Q: What chemical problem does this site on the minor tail protein pose for a nanobody?

A: Much of it is a helix face of small and aliphatic residues, with loops and a few charges nearby. Such a surface offers few polar side chains to pair with, so a binder has to recognize it largely by shape. Every structure and outcome here is computed, with no experiment to confirm it.

Q: Positions are numbered sequentially along each chain, without an antibody scheme.

The target is: MTESDFGMTPDTADDNPVNTFPPNVFPLGAAVTVAYGSNERPFCTLGNLYRILGYLTGEVPGADDINSVIAECRHHVTHQLPTDMRTENPPPPPGDDVADIAWLGTVIGKYGPRITLTAMPGSPNNPTASDTTEGSTDA

The starting nanobody is: EVQLVESGGGLVQTGGSLRLSCTASGSMSRFIFMGWYRQVPGTQYELVAGISNSDSTYYEDSVKGRFTISRDNAKNTLYLQMNSLKPEDTGMYYCAGISSSTYELSWGQGTQVTVSS

This is the structural model for those sequences.
């Protein structure tokens, strides 16, 4: 038993390789930010928000594009959350940061701190996805 | 990294009281939220009570009016006063915090609370 890695280890936090986690594993808070939150209602650090969106789409979004990319990814990520999480532990109404953070603690406690996600269909990070961009329209 | 250590658990009769304490090895001011979580064997963890860095509190419905969370930043200590205890309050109780720098949960090792009928 070397070190406890609950969150980040202090010995490796600043000097670590940027890939201390598998590329398809994220804090649960990052996934719930995509599923329920926004750039203005985060449940994760901005760095993890960029990382999850970059993974999901294959391209790290610009700051002005964060919310539109969240919207693109939302349904895909929401359906990867634990099966009962949406029905048993819905997020609180927006507008109460304390309720939001209390809720985040609740779902981390119930479902664990990490989640493994598949990338968006058609993303370079989703090797099983069909690349069927039919019509190539904004429909 | 701040370490969290719980104490104050034990065996108590229905209707009794316990006070849990959680001492942090460093400044608790880094946490935007601290809380007490409990786990009954064979179940998932649930947040029992929480407190923000502005002292706004949260309580699970089943403990409202019976449990009180508080903290003393000078002592780096979080408290949970548990009154009118019931057998369903039995479980392992964990102190935990969420910092703004990680949005991840730091856990203590837990303290056992057992409420007998």
């Amino acid at each position: 038993m070397t070190e406890s890695d609950f969150g980040m280890t202090p010995d490796t936090a600043d000097d670590n390789p940027v890939n201390t986690f598998p590329p398809n594993v994220f804090p649960l808070g990052a996934a719930v930010t995509v599923a329920y939150g926004s750039n203005e209602r985060p449940f994760c650090t901005l760095g993890n928000l960029y990382r999850i969106l970059g993974y999901l789409t294959g391209e790290v979004p610009g700051a002005d594009d964060i919310n539109s990319v969240i919207a693109e990814c939302r349904h895909h990520v929401t359906h990867q959350l634990p099966t009962d999480m949406r029905t048993e532990n819905p997020p609180p109404p927006p507008g109460d940061d304390v309720a939001d953070i209390a809720w985040l603690g609740t779902v981390i406690g119930k479902y664990g701190p990490r989640i493994t996600l598949t990338a968006m269909p058609g993303s370079p990070n989703n090797p099983t996805a069909s690349d069927t961009t039919e019509g190539s329209t904004d429909a | 990294e701040v370490q969290l250590v719980e104490s104050g658990g034990g065996l108590v009769q229905t209707g009794g009281s316990l006070r849990l304490s959680c001492t942090a090895s460093g400044s608790m001011s880094r946490f935007i939220f601290m809380g007490w979580y409990r786990q009954v064997p064979g179940t998932q963890y649930e947040l029992v009570a929480g407190i923000s860095n502005s002292d706004s509190t949260y309580y699970e419905d089943s403990v409202k009016g019976r449990f009180t969370i508080s903290r003393d930043n000078a002592k780096n200590t979080l408290y949970l006063q548990m009154n009118s205890l019931k057998p369903e309050d039995t479980g392992m109780y964990y102190c935990a915090g969420i910092s703004s720098s990680t949005y991840e949960l730091s856990w203590g090792q837990g303290t056992q609370v057992t409420v007998s009928s």

How do they meet?

A: The binder's three CDR loops and several framework residues lie along the target helix from Val98 to Lys110. CDR3 also reaches the target loop at Phe43 to Thr45. Mutations always refer to the binder.

Q: Binder Phe33, in CDR1, rests on target Ile101 and Ala102, while Glu104, in CDR3, grazes target Pro27. How does Phe33Asp/Glu104Pro compare with the start?

A: It probably underperforms by a wide margin, and no reliable pose emerges. A charge against a nonpolar surface and a proline constraining CDR3 are both plausible causes, but this candidate cannot separate them.

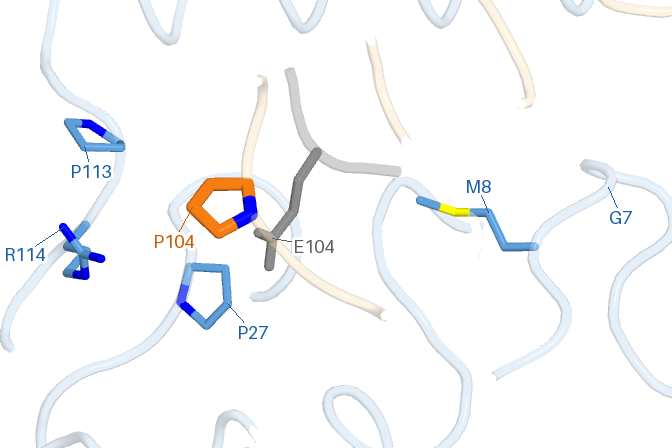
Glu104Pro is shown near target Pro27, Pro113 and Arg114, with the old side chain gray, the new one orange and target residues blue. Throughout, dashed lines are the polar contacts of just the one model drawn; a bond that most other predictions lack is treated as absent in the text.

Q: Any predicted binding penalty from Phe33Met, which replaces that same ring on target Ile101 and Ala102?

A: None is predicted, and no bonus either. Methionine touches both residues, though the pose shifts and binder Trp107 leaves target Gly109. A flexible hydrophobic chain seems an adequate substitute. The start remains the running best.

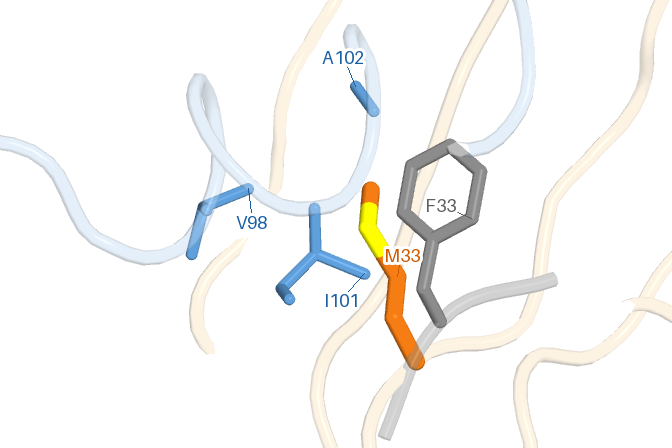
Phe33Met is shown with target Val98, Ile101 and Ala102.

Q: Binder Tyr103, in CDR3, spans target Phe43, Cys44, Thr45, Ile101 and Leu104. Is Tyr103Ser predicted to bind more weakly or more strongly?

A: Much more weakly, most likely, and the model cannot place it with confidence. Serine keeps a hydroxyl but is presumably too short to bridge the target's loop and helix.

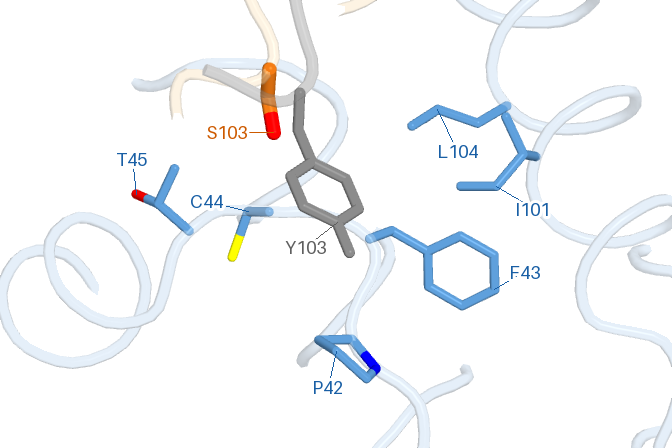
Tyr103Ser, laid onto the earlier pose, is shown with target Pro42 to Thr45, Ile101 and Leu104.

Q: Binder Ser56, in CDR2, touches target Val98. Does Ser56Lys gain or lose predicted affinity?

A: It is predicted to gain. Lysine keeps the Val98 contact and forms a salt bridge with target Asp96. Its hydrocarbon stem can lie against valine while its charged tip reaches the acid, which probably explains the benefit. This becomes the running best.

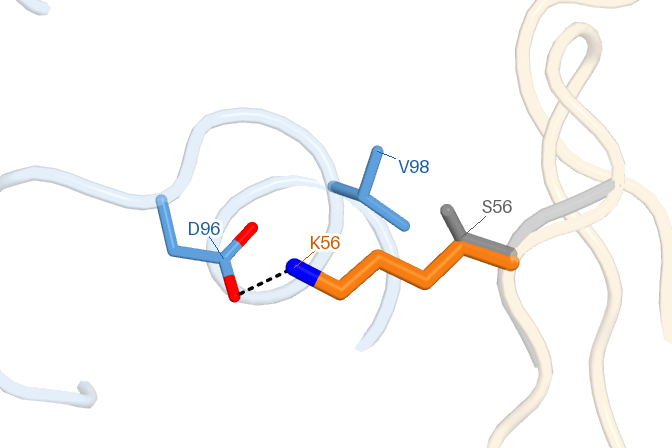
Ser56Lys is shown with target Asp96 and Val98.

Q: Binder Ile98, in CDR3, sits against target Ile101. Is computed binding increased, decreased or unchanged by Ile98Phe?

A: Sharply decreased, in the prediction, with no dependable pose. Both side chains are hydrophobic, so the ring's shape may fit poorly among its present neighbors.

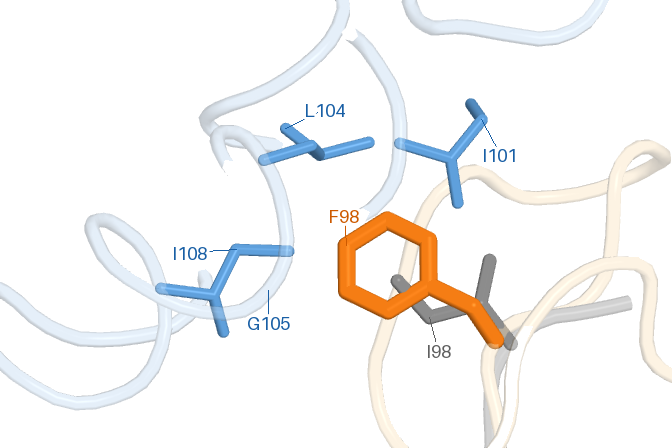
Ile98Phe, laid onto the earlier pose, is shown with target Ile101, Leu104, Gly105 and Ile108.

Q: Binder Phe31, in CDR1, makes no consistent contact with the target. How does Phe31Leu compare with the running best?

A: It probably falls far short. Leucine makes no consistent contact either, so the interface doesn't explain the result. The ring might support the binder's own loop structure.

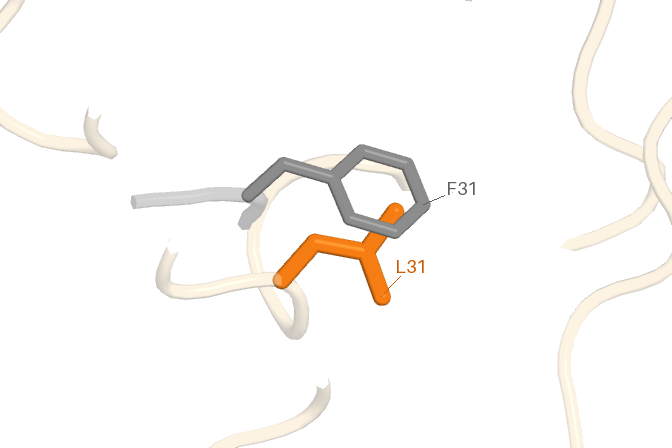
Phe31Leu is shown with no target residue close enough to draw.

Q: Any penalty from Tyr103Phe, which removes the hydroxyl from the ring spanning target Phe43 to Thr45, Ile101 and Leu104?

A: Yes, a predicted penalty. Phenylalanine touches the same five residues, but binder Lys56 loses its salt bridge to target Asp96. The hydroxyl may subtly help position the binder, although no hydrogen bond is identified for it.

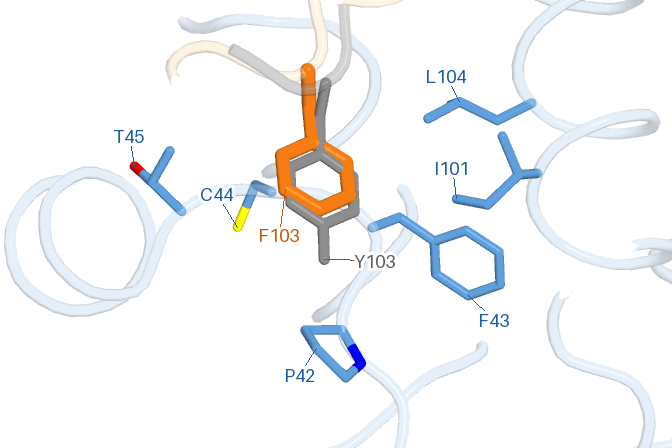
Tyr103Phe is shown with target Pro42 to Thr45, Ile101 and Leu104.

Q: Binder Ser100, in CDR3, only brushes target Thr45. Is Ser100Asn expected to bind more weakly or more strongly?

A: Probably neither. Asparagine finds no regular partner, and binder Ser52 slips off target Val98. Position 100 seems peripheral, and the running best stays.

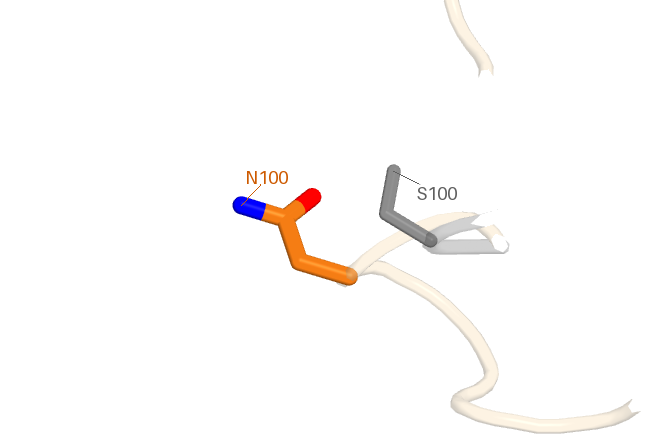
Ser100Asn is shown with no target residue near enough to draw.

Q: Does Tyr103Val gain or lose modelled affinity, with valine replacing the ring that meets the target's loop and helix?

A: It is expected to lose a great deal, and its placement is uncertain. Valine is nonpolar but short and branched, so it probably cannot cover the same surface.

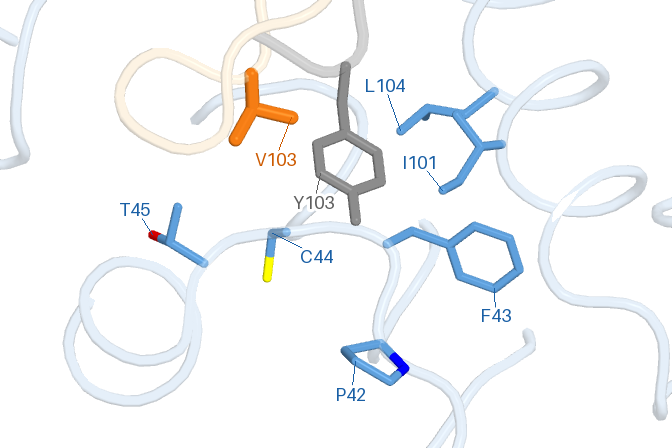
Tyr103Val is shown with target Pro42 to Thr45, Ile101 and Leu104.

Q: Binder Arg30, in CDR1, has no stable target contact, and Ile98 lies on target Ile101. How would you classify Arg30Ser/Ile98Phe?

A: Predicted binding is greatly decreased, without a trustworthy pose. Ile98Phe does this alone, so Arg30Ser offers no rescue and its own effect is unclear.

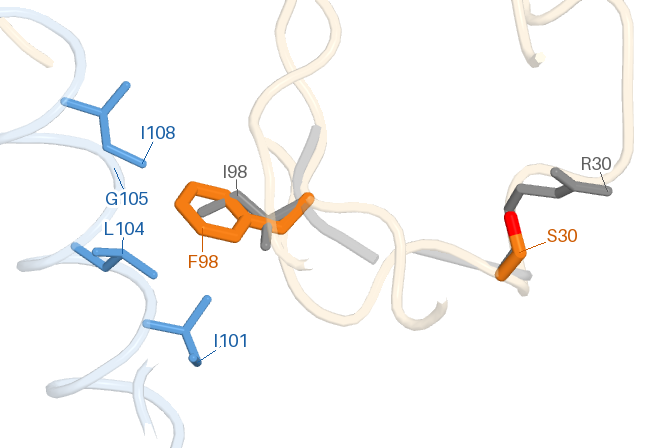
Arg30Ser/Ile98Phe, laid onto the earlier pose, is shown with target Ile101, Leu104, Gly105 and Ile108.

Q: How does Tyr103Leu compare with the running best, whose tyrosine contacts target Phe43 to Thr45, Ile101 and Leu104?

A: It probably does far worse, again with no settled pose. Serine, valine and leucine all cost more than phenylalanine, suggesting that a broad, flat ring matters beyond hydrophobicity alone.

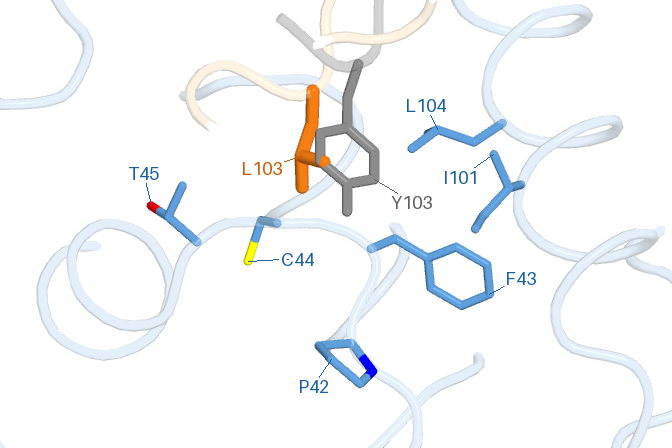
Tyr103Leu is shown with target Pro42 to Thr45, Ile101 and Leu104.

Q: Any penalty from Phe31Leu/Ile98Phe, changing one binder residue that lacks steady contacts and one that touches target Ile101?

A: Yes, a large one is predicted, and the pose is unresolved. Each mutation is costly alone, and neither appears to compensate for the other.

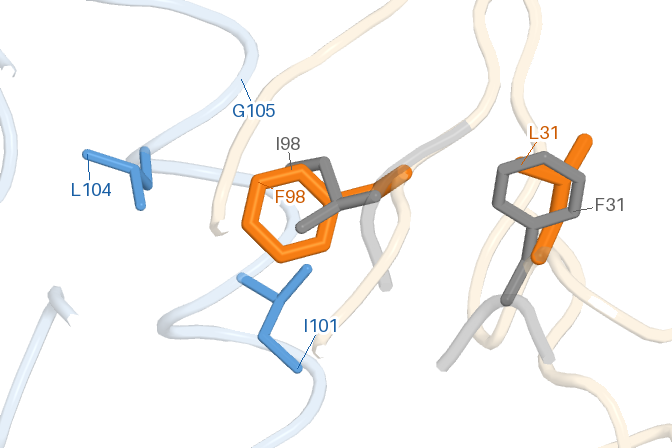
Phe31Leu/Ile98Phe is shown with target Ile101, Leu104 and Gly105.

Q: In CDR3, binder Ile98 touches target Ile101 and binder Leu105 touches target Ile108. Is the predicted binding of Ile98Phe/Leu105Phe weaker or stronger?

A: Much stronger, most likely. Phe98 stays on Ile101, while Phe105 covers target Ile101, Leu104, Gly105 and Ile108. Glycine has no side chain, so it plausibly leaves room for a ring to lie close to the helix.

The pose also shifts. Binder Tyr37 moves its hydrogen bond from the backbone of target Gly105 to that of Ala102 and picks up Thr106, while binder Phe33 gains target Val98. Binder Lys56 lets go of Val98, and Tyr103 of Ile101. Since Ile98Phe alone is so costly, its effect evidently depends on its neighbor, perhaps through this repositioning. The pair joins Lys56 in the running best.

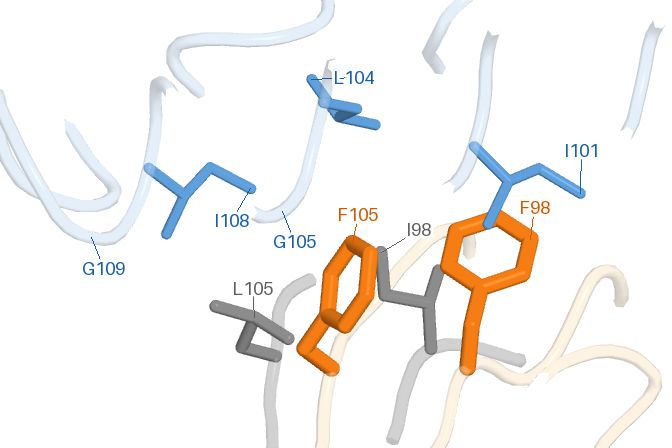
Ile98Phe/Leu105Phe is shown with target Ile101, Leu104, Gly105, Ile108 and Gly109.

Q: Binder Tyr58, in CDR2, now hydrogen-bonds to target Asp96 and lies against it, Val98 and Ala99. Does Tyr58Leu gain or lose computed affinity?

A: It gains, according to the prediction. Leucine gives up the hydrogen bond and settles on target Val98 and Ala102. Binder Leu47 also meets Ala102, and Lys56 returns to Val98. Closer nonpolar packing seems to outweigh the lost polar contact. Leu58 is carried forward.

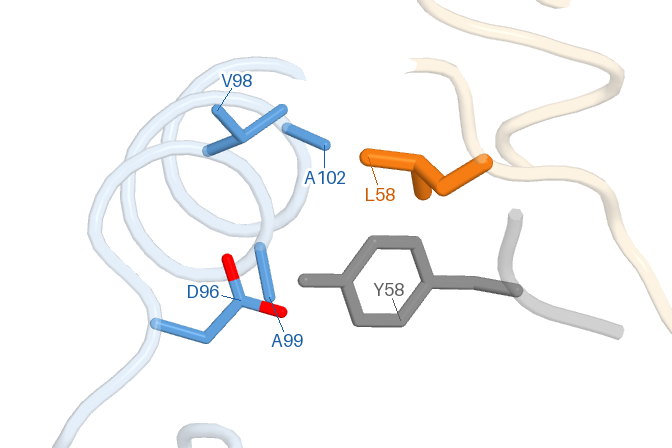
Tyr58Leu is shown with target Asp96, Val98, Ala99 and Ala102.

Q: Binder Phe105 covers target Ile101, Leu104, Gly105 and Ile108. Is predicted binding increased, decreased or unchanged by Phe105Leu?

A: Greatly decreased, as modelled. Leucine reaches only Gly105 and Ile108, and binder Trp107 loses target Gly105. This reversal isolates Phe105 as important alongside Phe98, probably because its ring spans more of the helix.

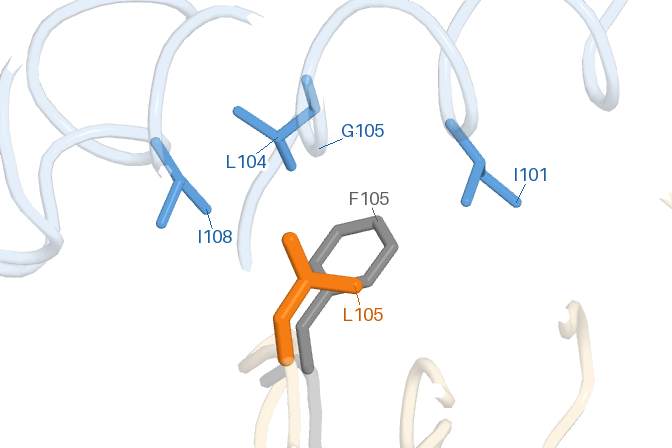
Phe105Leu is shown with target Ile101, Leu104, Gly105 and Ile108.

Q: Binder Ser54, in CDR2, has no regular target partner, and Phe98 rests on target Ile101. How does Ser54Asp/Phe98Leu compare with the running best?

A: It probably underperforms. Asp54 finds no partner and Leu98 keeps Ile101, but the binder loses the Lys56 salt bridge and Tyr103's contact with target Pro42. This pair alone cannot show which mutation is responsible.

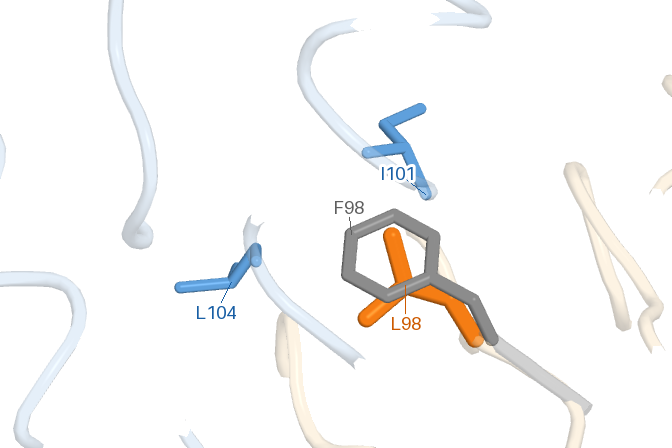
Phe98Leu is shown with target Ile101 and Leu104.

Q: Any penalty from Phe98Leu by itself, replacing the ring on target Ile101?

A: Yes, the prediction shows one. Leucine still touches Ile101 and binder Leu58 gains target Ala99, but binder Tyr45 loses target Lys110 and Tyr103 again loses Pro42. With Phe105 present, the bulkier Phe98 may seat the whole interface better. Ser54Asp is therefore not needed to explain the previous loss.

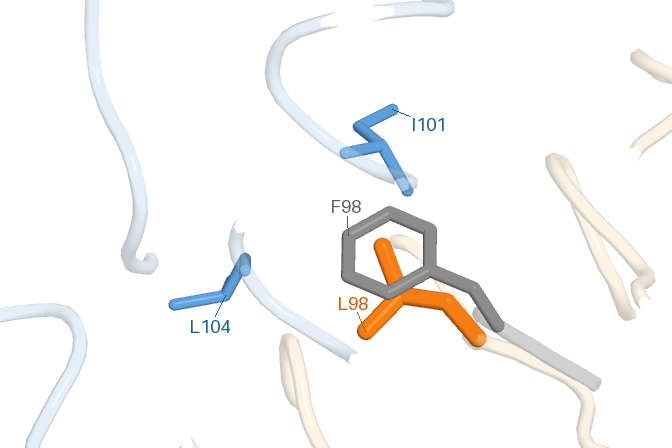
Phe98Leu alone is shown with target Ile101 and Leu104.

Q: Binder Phe33 now touches target Val98, Ile101 and Ala102, and Tyr103 touches target Pro42 to Thr45. Is the modelled binding of Phe33Tyr/Tyr103Leu weaker or stronger?

A: Weaker, most likely. Tyr33 keeps all three contacts, while Leu103 holds only Cys44 and Thr45. Losing Pro42 and Phe43 fits the earlier preference for a ring at 103, though Phe33Tyr is not isolated and could contribute.

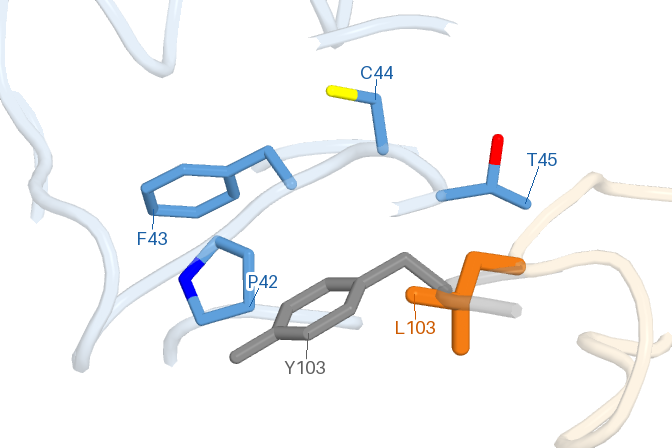
Tyr103Leu is shown with target Pro42, Phe43, Cys44 and Thr45.

Q: Which design comes out best overall?

A: Ser56Lys/Tyr58Leu/Ile98Phe/Leu105Phe, which has a confidently modelled interface and is predicted to bind far better than the start.

Its sequence is: EVQLVESGGGLVQTGGSLRLSCTASGSMSRFIFMGWYRQVPGTQYELVAGISNSDKTLYEDSVKGRFTISRDNAKNTLYLQMNSLKPEDTGMYYCAGFSSSTYEFSWGQGTQVTVSS

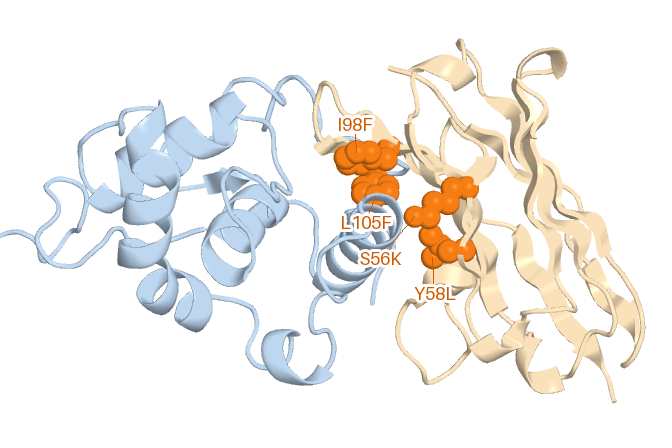
The whole final complex is shown with the target pale blue, the binder pale orange and the side chains that differ from the start as orange spheres.

Q: What does this target want from a binder?

A: The predictions favor broad hydrophobic coverage of the helix. Binder Phe105 lies across target Ile101, Leu104, Gly105 and Ile108, with Phe98 also on Ile101. Position 33 accepts phenylalanine or, in the starting design, methionine, and leucine at 58 suits target Val98 and Ala102. Position 103 prefers an aromatic ring, especially tyrosine, against the target's Pro42 to Thr45 loop.

Charge is favored at the edge, where binder Lys56 pairs with target Asp96. Binder Glu104 pairs with target Arg114, and framework Tyr37 hydrogen-bonds to the helix backbone, though neither is tested alone.

The predictions argue against small or aliphatic residues at 103, Phe98 without Phe105, leucine at 98 in the final design, and the Phe33Asp/Glu104Pro pair. They also favor keeping Phe31, even though it makes no steady contact with the target.